# Side-chain edits in a minibinder against a DUF1801 protein

The target is a DUF1801 domain-containing protein from Alphaproteobacteria.

Target sequence: MPAEPKTRPTDMAVADFIAAVENPRRRADAETVQAMLGEVTGMEPVMWGPSIVGYGRYRGPSGDWPIIGFSPRKAQLVFYIMTGFAESGDLLARLGKHKAGGGCLYVNRLEDVDQTVLRELAARSVAWMRAQHPFAD

Starting binder sequence: SFERLAERILDEILKVPAPENLIDYRIQKHDAVDKIMEEPDEAKKRELLIELLRELIAQAKDPAQAARLQRLFNEVIAEQ

A model of the two together, with the target as the first chain:
């Protein structure tokens, strides 16, 4: 059996992590994304490792993992969308400025993308993940 | 600029074929880039980017990616 992933849930408060984001624009973007993913999932977020805000939990091939998450990093705002993007080309084409691959979506600033499209991308992925992992929470 | 170079490096990290735990790999490499970009001394920042590029080149399994990374490395070395 593979070992648990290095990135694991922590007991750091998500609110404290987001409040500590130094760049005020990145902090405001993080607050918007937290609200969006909270609405999409109906879940409270949990910190995963030092920098990932994750929603839900499922048993993946490499251990437990969030259903969806994000990280407000200095260089970019990163989204962890575990279905990947093979069947989301329509949404990516309408999203705006981004880079994507292998379950990661990179956005420089939230204003560079259409937030309605981003919300739908997240909702589509969450719905699929819940269908594949019915006991995930 | 360092910001453009960081963006190009992150683009290459995104293209790495999946190791056993793709997300952990990407998290660790993105953490490394972020730490480098926090370095206030521009000469040290440059050295750290060079070291990261050497590591990525040595780890690259796709020859086309290795070539792109080598070109980035050569650009950094030529820039003074």
């Amino acid at each position: 059996m593979p070992a648990e992933p290095k990135t694991r849930p922590t007991d750091m408060a998500v609110a404290d992590f987001i409040a500590a984001v130094e760049n005020p624009r990145r902090r405001a973007d993080a607050e918007t994304v937290q609200a969006m993913l909270g609405e999409v999932t109906g879940m409270e977020p949990v910190m995963w490792g030092p920098s990932i805000v994750g929603y839900g939990r499922y048993r993946g091939p490499s251990g437990d993992w969030p259903i969806i998450g994000f990280s407000p990093r200095k260089a970019q705002l990163v989204f962890y969308i575990m279905t990947g993007f093979a069947e989301s080309g329509d949404l990516l084409a309408r999203l705006g400025k981004h880079k994507a691959g292998g379950g990661c979506l990179y956005v420089n600033r939230l204003e560079d993308v259409d937030q309605t499209v981003l919300r739908e991308l997240a909702a589509r992925s969450v719905a699929w993940m819940r269908a594949q992992h019915p006991f995930a929470d | 600029s360092f910001e453009r170079l960081a963006e190009r490096i992150l683009d290459e990290i995104l293209k790495v074929p999946a190791p056993e735990n793709l997300i952990d790999y990407r998290i660790q490499k993105h953490d490394a880039v972020d730490k480098i970009m926090e370095e206030p001394d521009e000469a040290k920042k440059r050295e750290l980017l060079i070291e990261l590029l050497r590591e990525l080149i040595a780890q690259a399994k796709d020859p086309a990616q290795a070539a792109r990374l080598q070109r980035l490395f050569n650009e950094v070395i030529a820039e003074q």

Every structure and binding effect here comes from computation, not measurement.

## The binder's loop and the helices on either side

Is the L22E mutant predicted to improve on the starting binder? No, the two are roughly equal. The edit puts a negative charge in place of a hydrophobic side chain in the loop between helices 1 and 2. Neither version docks in a reliable position, and the starting binder remains the parent, the best design so far.

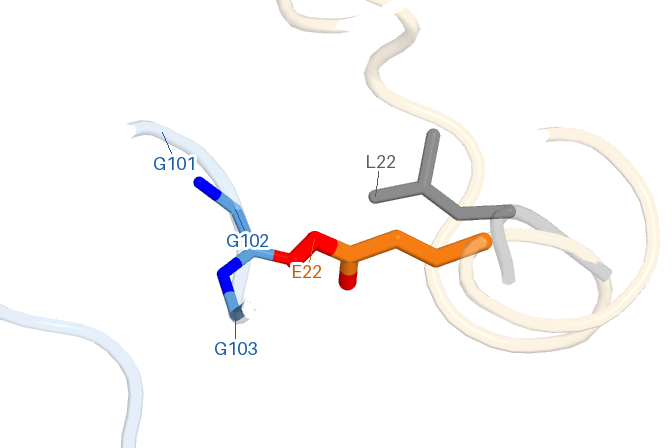
L22E near target G101, G102 and G103, with the old side chain in gray, the new one in orange and target residues in blue. In every panel, a dashed line is a polar contact in that particular model; a bond that most other predictions lack is treated as absent in the text.

Is E7H expected to bind the target worse? No, about equally. Helix 1 trades an acidic side chain for a mostly neutral ring, with no dependable contacts to compare before or after. The parent stays.

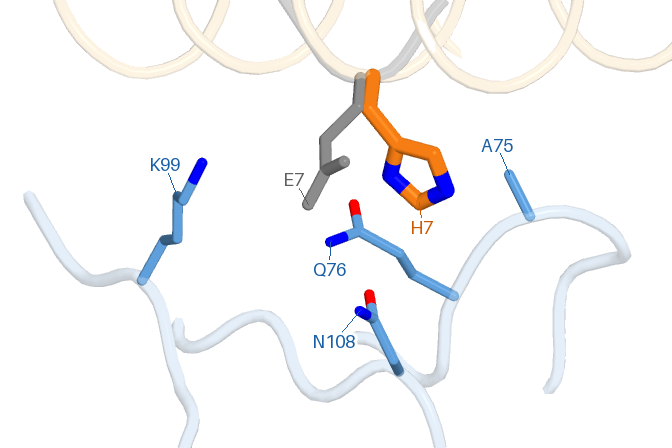
E7H, with target A75, Q76, K99 and N108.

Does D24W hurt or help predicted binding? It hurts. A small hydrogen-bond acceptor in helix 2 becomes a bulky aromatic. Either the size or the lost charge could matter, but the docking is too uncertain to say.

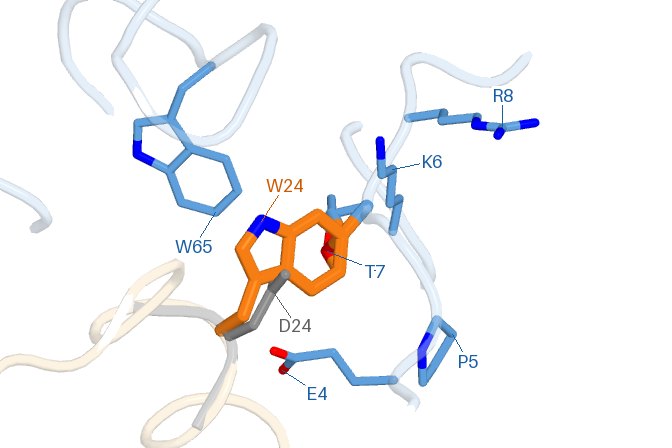
D24W, with target E4 through R8 and W65.

Should we expect D31W to leave binding intact, or change it? Change it, for the worse. This is the same swap two turns farther along helix 2, again without a trustworthy complex to explain it. The parent keeps both aspartates.

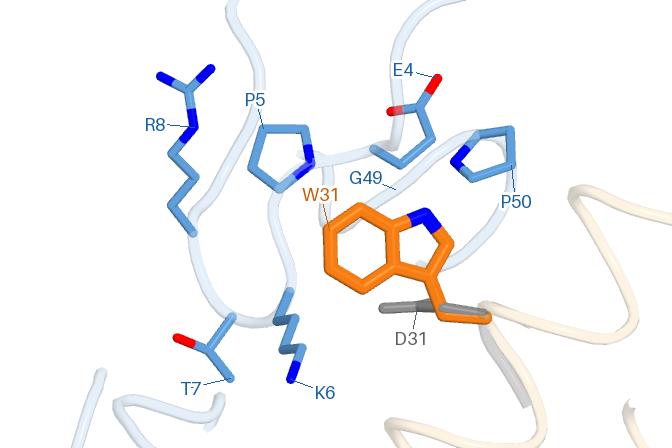
D31W, with the old binder laid onto the new pose near target E4 through R8, G49 and P50.

Would modelled binding be better or worse after L22Y? Neither, it should be similar. Unlike the parent, this mutant has a definable contact in the loop: tyrosine rests on target G102 and hydrogen-bonds to the backbone of target G103. A plausible contact need not bring a net gain, and the edit is not kept.

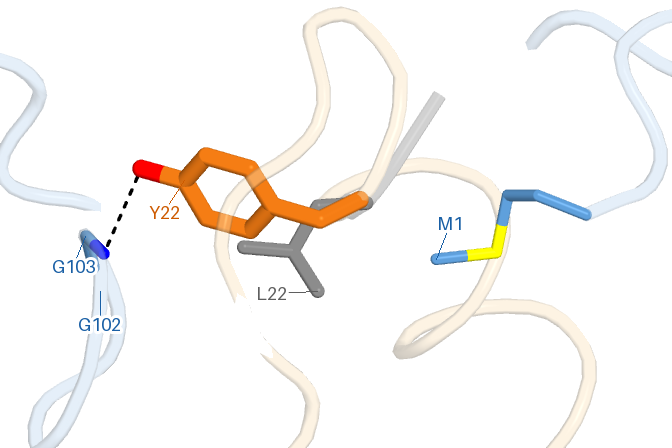
L22Y, with target M1, G102 and G103.

Is L14E together with I27F predicted to be an improvement? No, a step backward. Helix 1 loses a hydrophobic residue to a charged one, while helix 2 gains an aromatic ring. With two edits and no reliable docking, this mutant cannot tell us which is responsible.

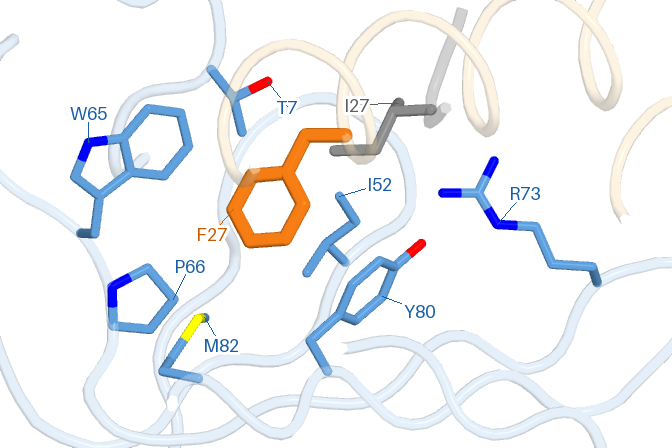
I27F, with target T7, I52, W65, P66, R73, Y80 and M82.

Is I23K going to bind worse in the prediction? Yes, worse. A branched hydrophobic side chain early in helix 2 becomes long, flexible and positive. The position may prefer a nonpolar residue, though neither complex is certain enough to show why.

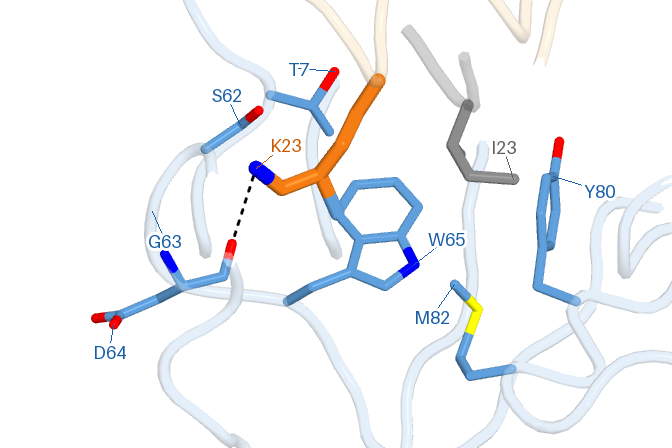
I23K, with target T7, S62 through W65, Y80 and M82.

Does L10K help or hurt computed binding? It hurts, and the starting binder is still the parent. Leucines often hold helical bundles together, so a lysine here in helix 1 might disturb the binder's own packing. There are no dependable target contacts to offer another explanation.

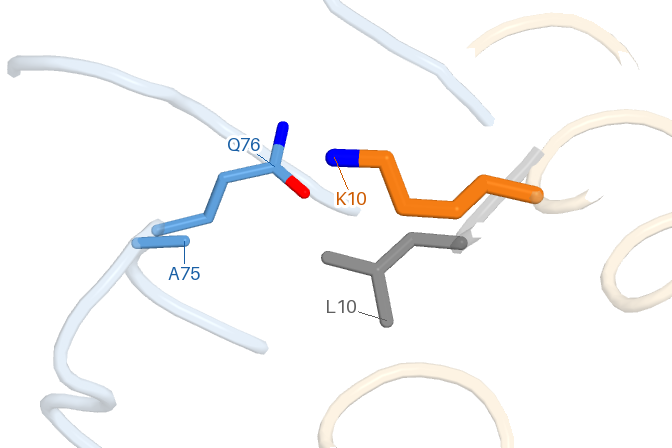
L10K, with target A75 and Q76.

## Helix 2 and the loop leading into it

Should we expect R26E to change binding or leave it intact? Change it, for the better. With arginine the binder has no reliable placement, whereas the glutamate sits against C104 in a target strand. The target's binding site includes the positive residues R73, K74 and K99, so removing a long, positive side chain may ease repulsion or crowding. The R26E mutant becomes the parent.

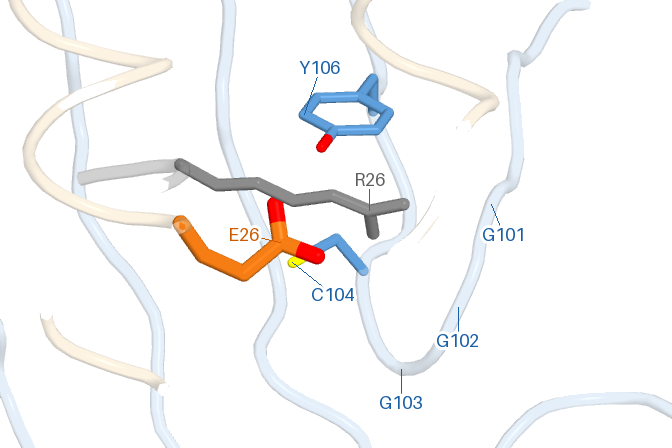
R26E, with target G101 through C104 and Y106.

Would this parent be predicted to bind better or worse after L22N? Far better. Locally little changes, since leucine and asparagine both only graze target S62. The gains appear elsewhere: binder K15 now leans on target K99, and binder D34 hydrogen-bonds to the backbone of target A75.

Asparagine suits turns and often caps the start of a helix, so it may shape the entry to helix 2 and help seat the whole binder. That is an inference, as its direct contact does not explain so large an effect. L22N joins R26E in the parent.

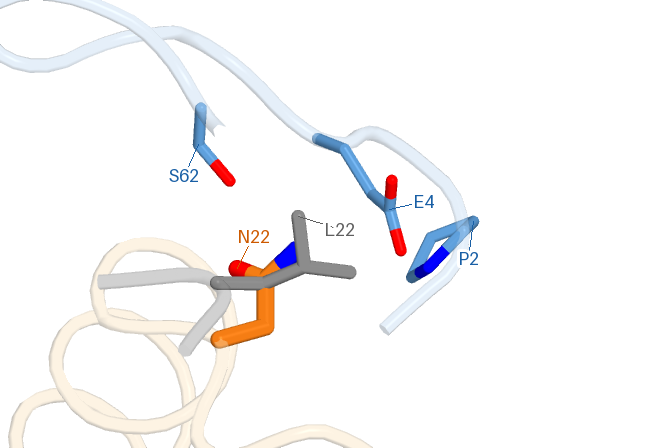
L22N, with target P2, E4 and S62.

Is Q28R a predicted improvement on that parent? No, a large step backward. In helix 2, Q28 lies against M1, the target's first residue. With arginine, the complex loses its well-defined arrangement. Added positive charge on this helix may be unwelcome, though one contact at the tip of the target chain hardly accounts for the drop.

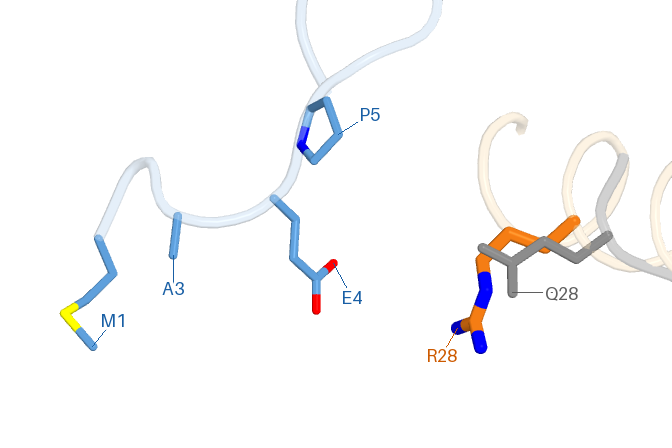
Q28R, with target M1, A3, E4 and P5.

Is I27F on its own expected to bind worse? Yes, far worse. Binder I27 nestles against target T7, I52 and W65, and phenylalanine keeps only I52. The binder shifts, gaining a hydrogen bond from its L14 backbone to target Y106 but losing the contact between its I23 and target Y80. The rigid ring is probably too bulky for this spot, so I27 stays.

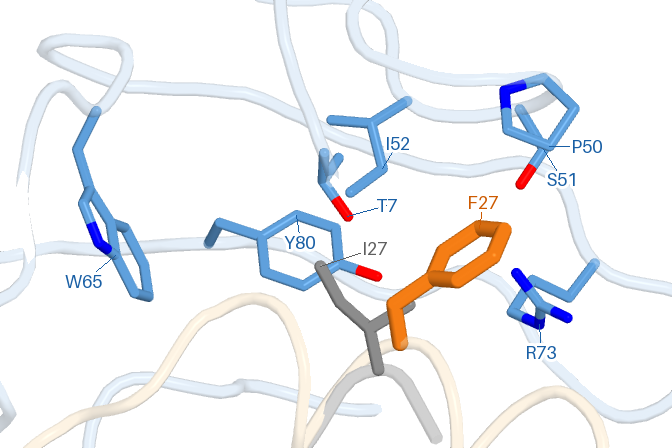
I27F, with target T7, P50, S51, I52, W65, R73 and Y80.

Do E7K and I27V together hurt or help modelled binding? Neither. Binder position 7 makes no lasting target contact with either charge. Valine, one carbon smaller than isoleucine, only brushes target T7, I52, W65 and Y80, where isoleucine sits firmly on the first three. Position 27 seems to tolerate shrinking better than growing, although the two edits could offset each other. The parent is unchanged.

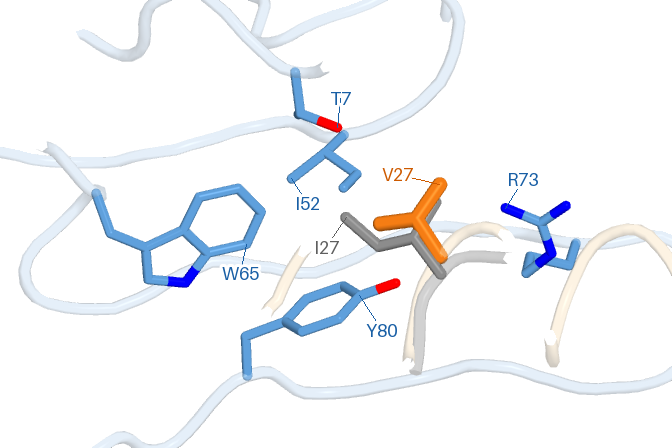
I27V, with target T7, I52, W65, R73 and Y80.

Should we expect binding to stay intact after N22H, or to change? To change, and much for the worse. Asparagine has just a glancing contact with target S62, yet histidine leaves the binder without a dependable docking position. This fits the idea that N22 matters through loop shape, a job that a larger polar side chain may not do. N22 is retained.

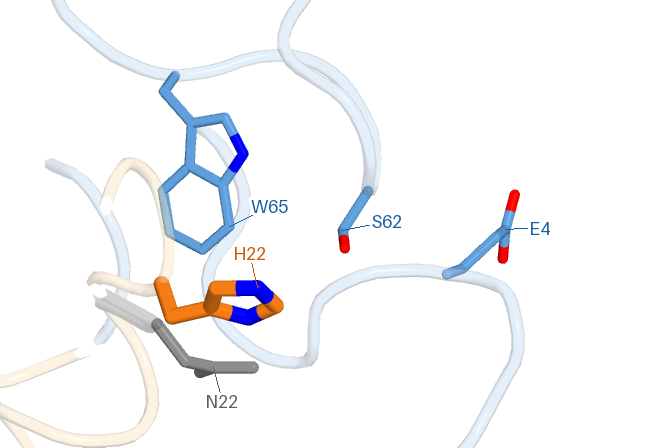
N22H, with target E4, S62 and W65.

## Helix 3, behind the interface

Would predicted binding be better or worse after L56A? Neither, it should be similar. Position 56 has no persistent contact with the target as leucine or as alanine, which may be why trimming it matters little. That does not establish that the binder's fold is equally stable, and the edit is not carried forward.

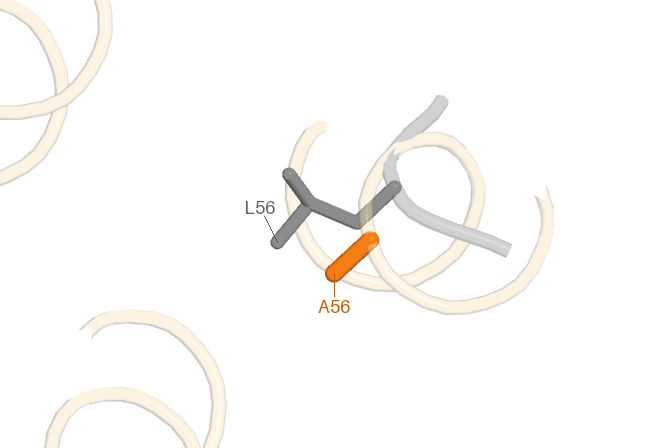
L56A, with the old binder laid onto the new pose and no target residue close enough to draw.

## Where helices 1 and 2 meet the target's strands

Is E26H combined with I27V predicted to improve on the parent? Yes, it is an improvement. Histidine keeps glutamate's contact with target C104 and also reaches target W65. Valine holds on to target T7 but gives up I52 and W65. The binder shifts: its L14 backbone hydrogen-bonds to target Y106, and its K15 moves from target K99 to G101, forming a backbone-to-backbone hydrogen bond with target G102. Meanwhile, binder I23 and E38 stop packing against target Y80 and K74, respectively.

A flat histidine ring is a reasonable partner for tryptophan, and a smaller neighbor may let it settle there. Neither edit is tested alone, so the credit belongs to the pair, and both enter the parent.

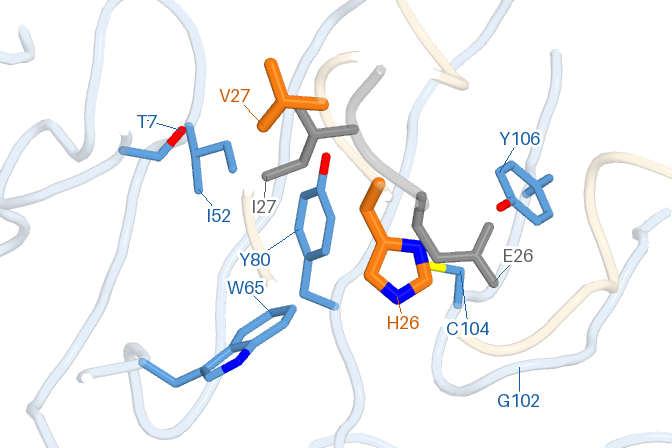
E26H and I27V, with target T7, I52, W65, Y80, G102, C104 and Y106.

Is the mutant carrying L14E and I23A expected to bind worse? Yes, far worse. Binder I23 spans target P5, T7, I52 and W65, while alanine reaches only W65. At position 14, glutamate still touches target Y106 but loses the backbone hydrogen bond to it, picking up target K99, G101 and a backbone bond with G102.

As the binder shifts, its V27 gains target I52, W65 and Y80. However, binder K15 loses its hold on target G101 and G102, and the backbone of binder N21 no longer bonds to target W65. Both edits remove hydrophobic surface, and either could be behind the drop.

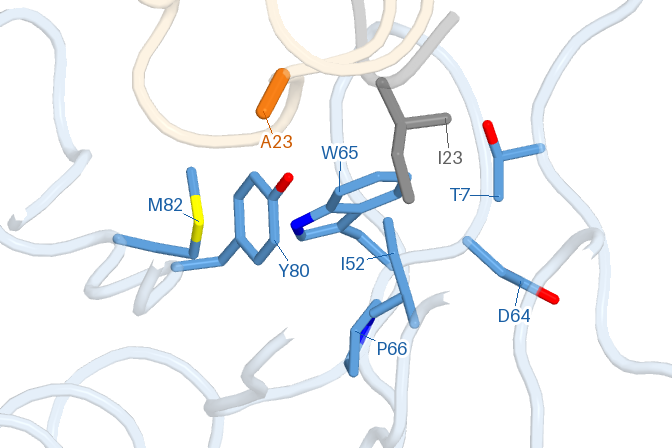
I23A, with target T7, I52, D64, W65, P66, Y80 and M82.

Does L14E alone hurt or help predicted binding? It hurts badly. Glutamate lies against target K99 and Y106, but leucine's backbone hydrogen bond to Y106 is gone. The binder again shifts and loses the same K15 and N21 interactions. New contacts from binder A18, I23 and V27 to target G102, Y80 and I52, respectively, do not compensate.

Leucine against the tyrosine ring probably keeps helix 1 and the loop in register, which glutamate seems unable to do even beside a lysine. L14E is enough for a large loss, leaving the cost of I23A unknown. Neither edit is kept.

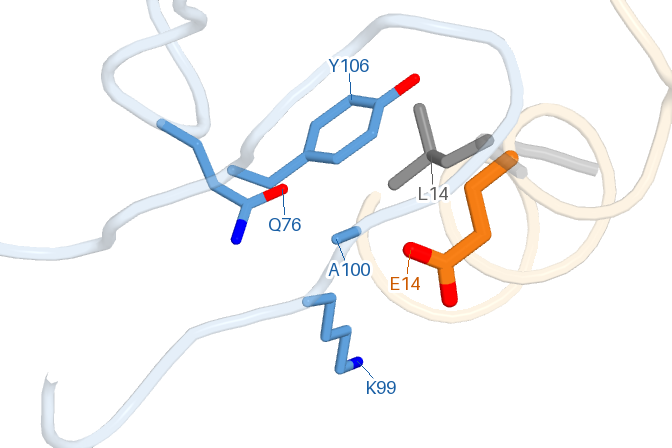
L14E, with target Q76, K99, A100 and Y106.

## The interface as a whole

The best design in the series differs from the start by L22N, R26H and I27V, and is predicted to bind far better, in a confidently modelled complex.

Final binder sequence: SFERLAERILDEILKVPAPENNIDYHVQKHDAVDKIMEEPDEAKKRELLIELLRELIAQAKDPAQAARLQRLFNEVIAEQ

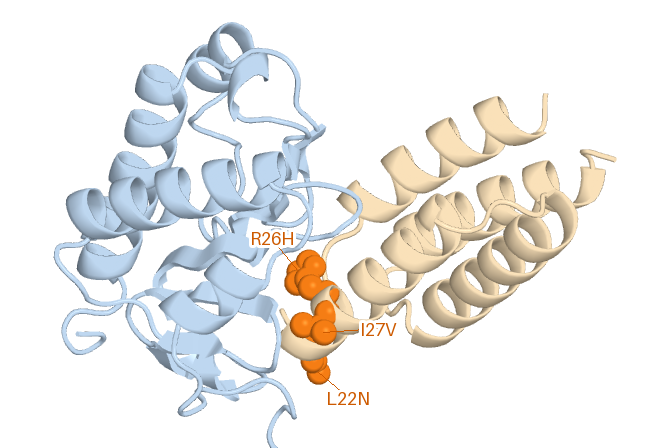
The whole final complex, with the target in pale blue, the binder in pale orange and the side chains that differ from the start as orange spheres.

The predictions favor a binder whose helix 2 carries most of the interface, beginning with a nonpolar patch. Binder I23 covers target P5, T7, I52 and W65, and binder H26 lies on target W65 and C104. Position 26 does better as glutamate than as arginine, and best as histidine paired with V27. Position 27 suits a modest branched side chain, valine or isoleucine.

The helix's other contacts are largely polar. Binder D24 hydrogen-bonds to target K6 and T7, and binder H30 to target Y80 and Y106. Binder D31 and D34 form salt bridges with target R73, as does binder E38 with target K74. These contacts may explain why aspartate is preferred to tryptophan at 24 and 31.

In helix 1, the favored design has D11 paired with target K99, a leucine at 14 against target Y106, and the K15 backbone bonded to target G102. In the loop, binder N21 bonds to target Y58 and W65, and asparagine is the preferred residue at 22 despite touching only target S62.

The predictions disfavor glutamate at 14, lysine at 10 or 23, arginine at 26 or 28, histidine at 22, and large aromatic rings at 24, 27 or 31. They favor compact side chains around target W65, acids facing target R73 and K74, and a loop that keeps its backbone hydrogen bonds.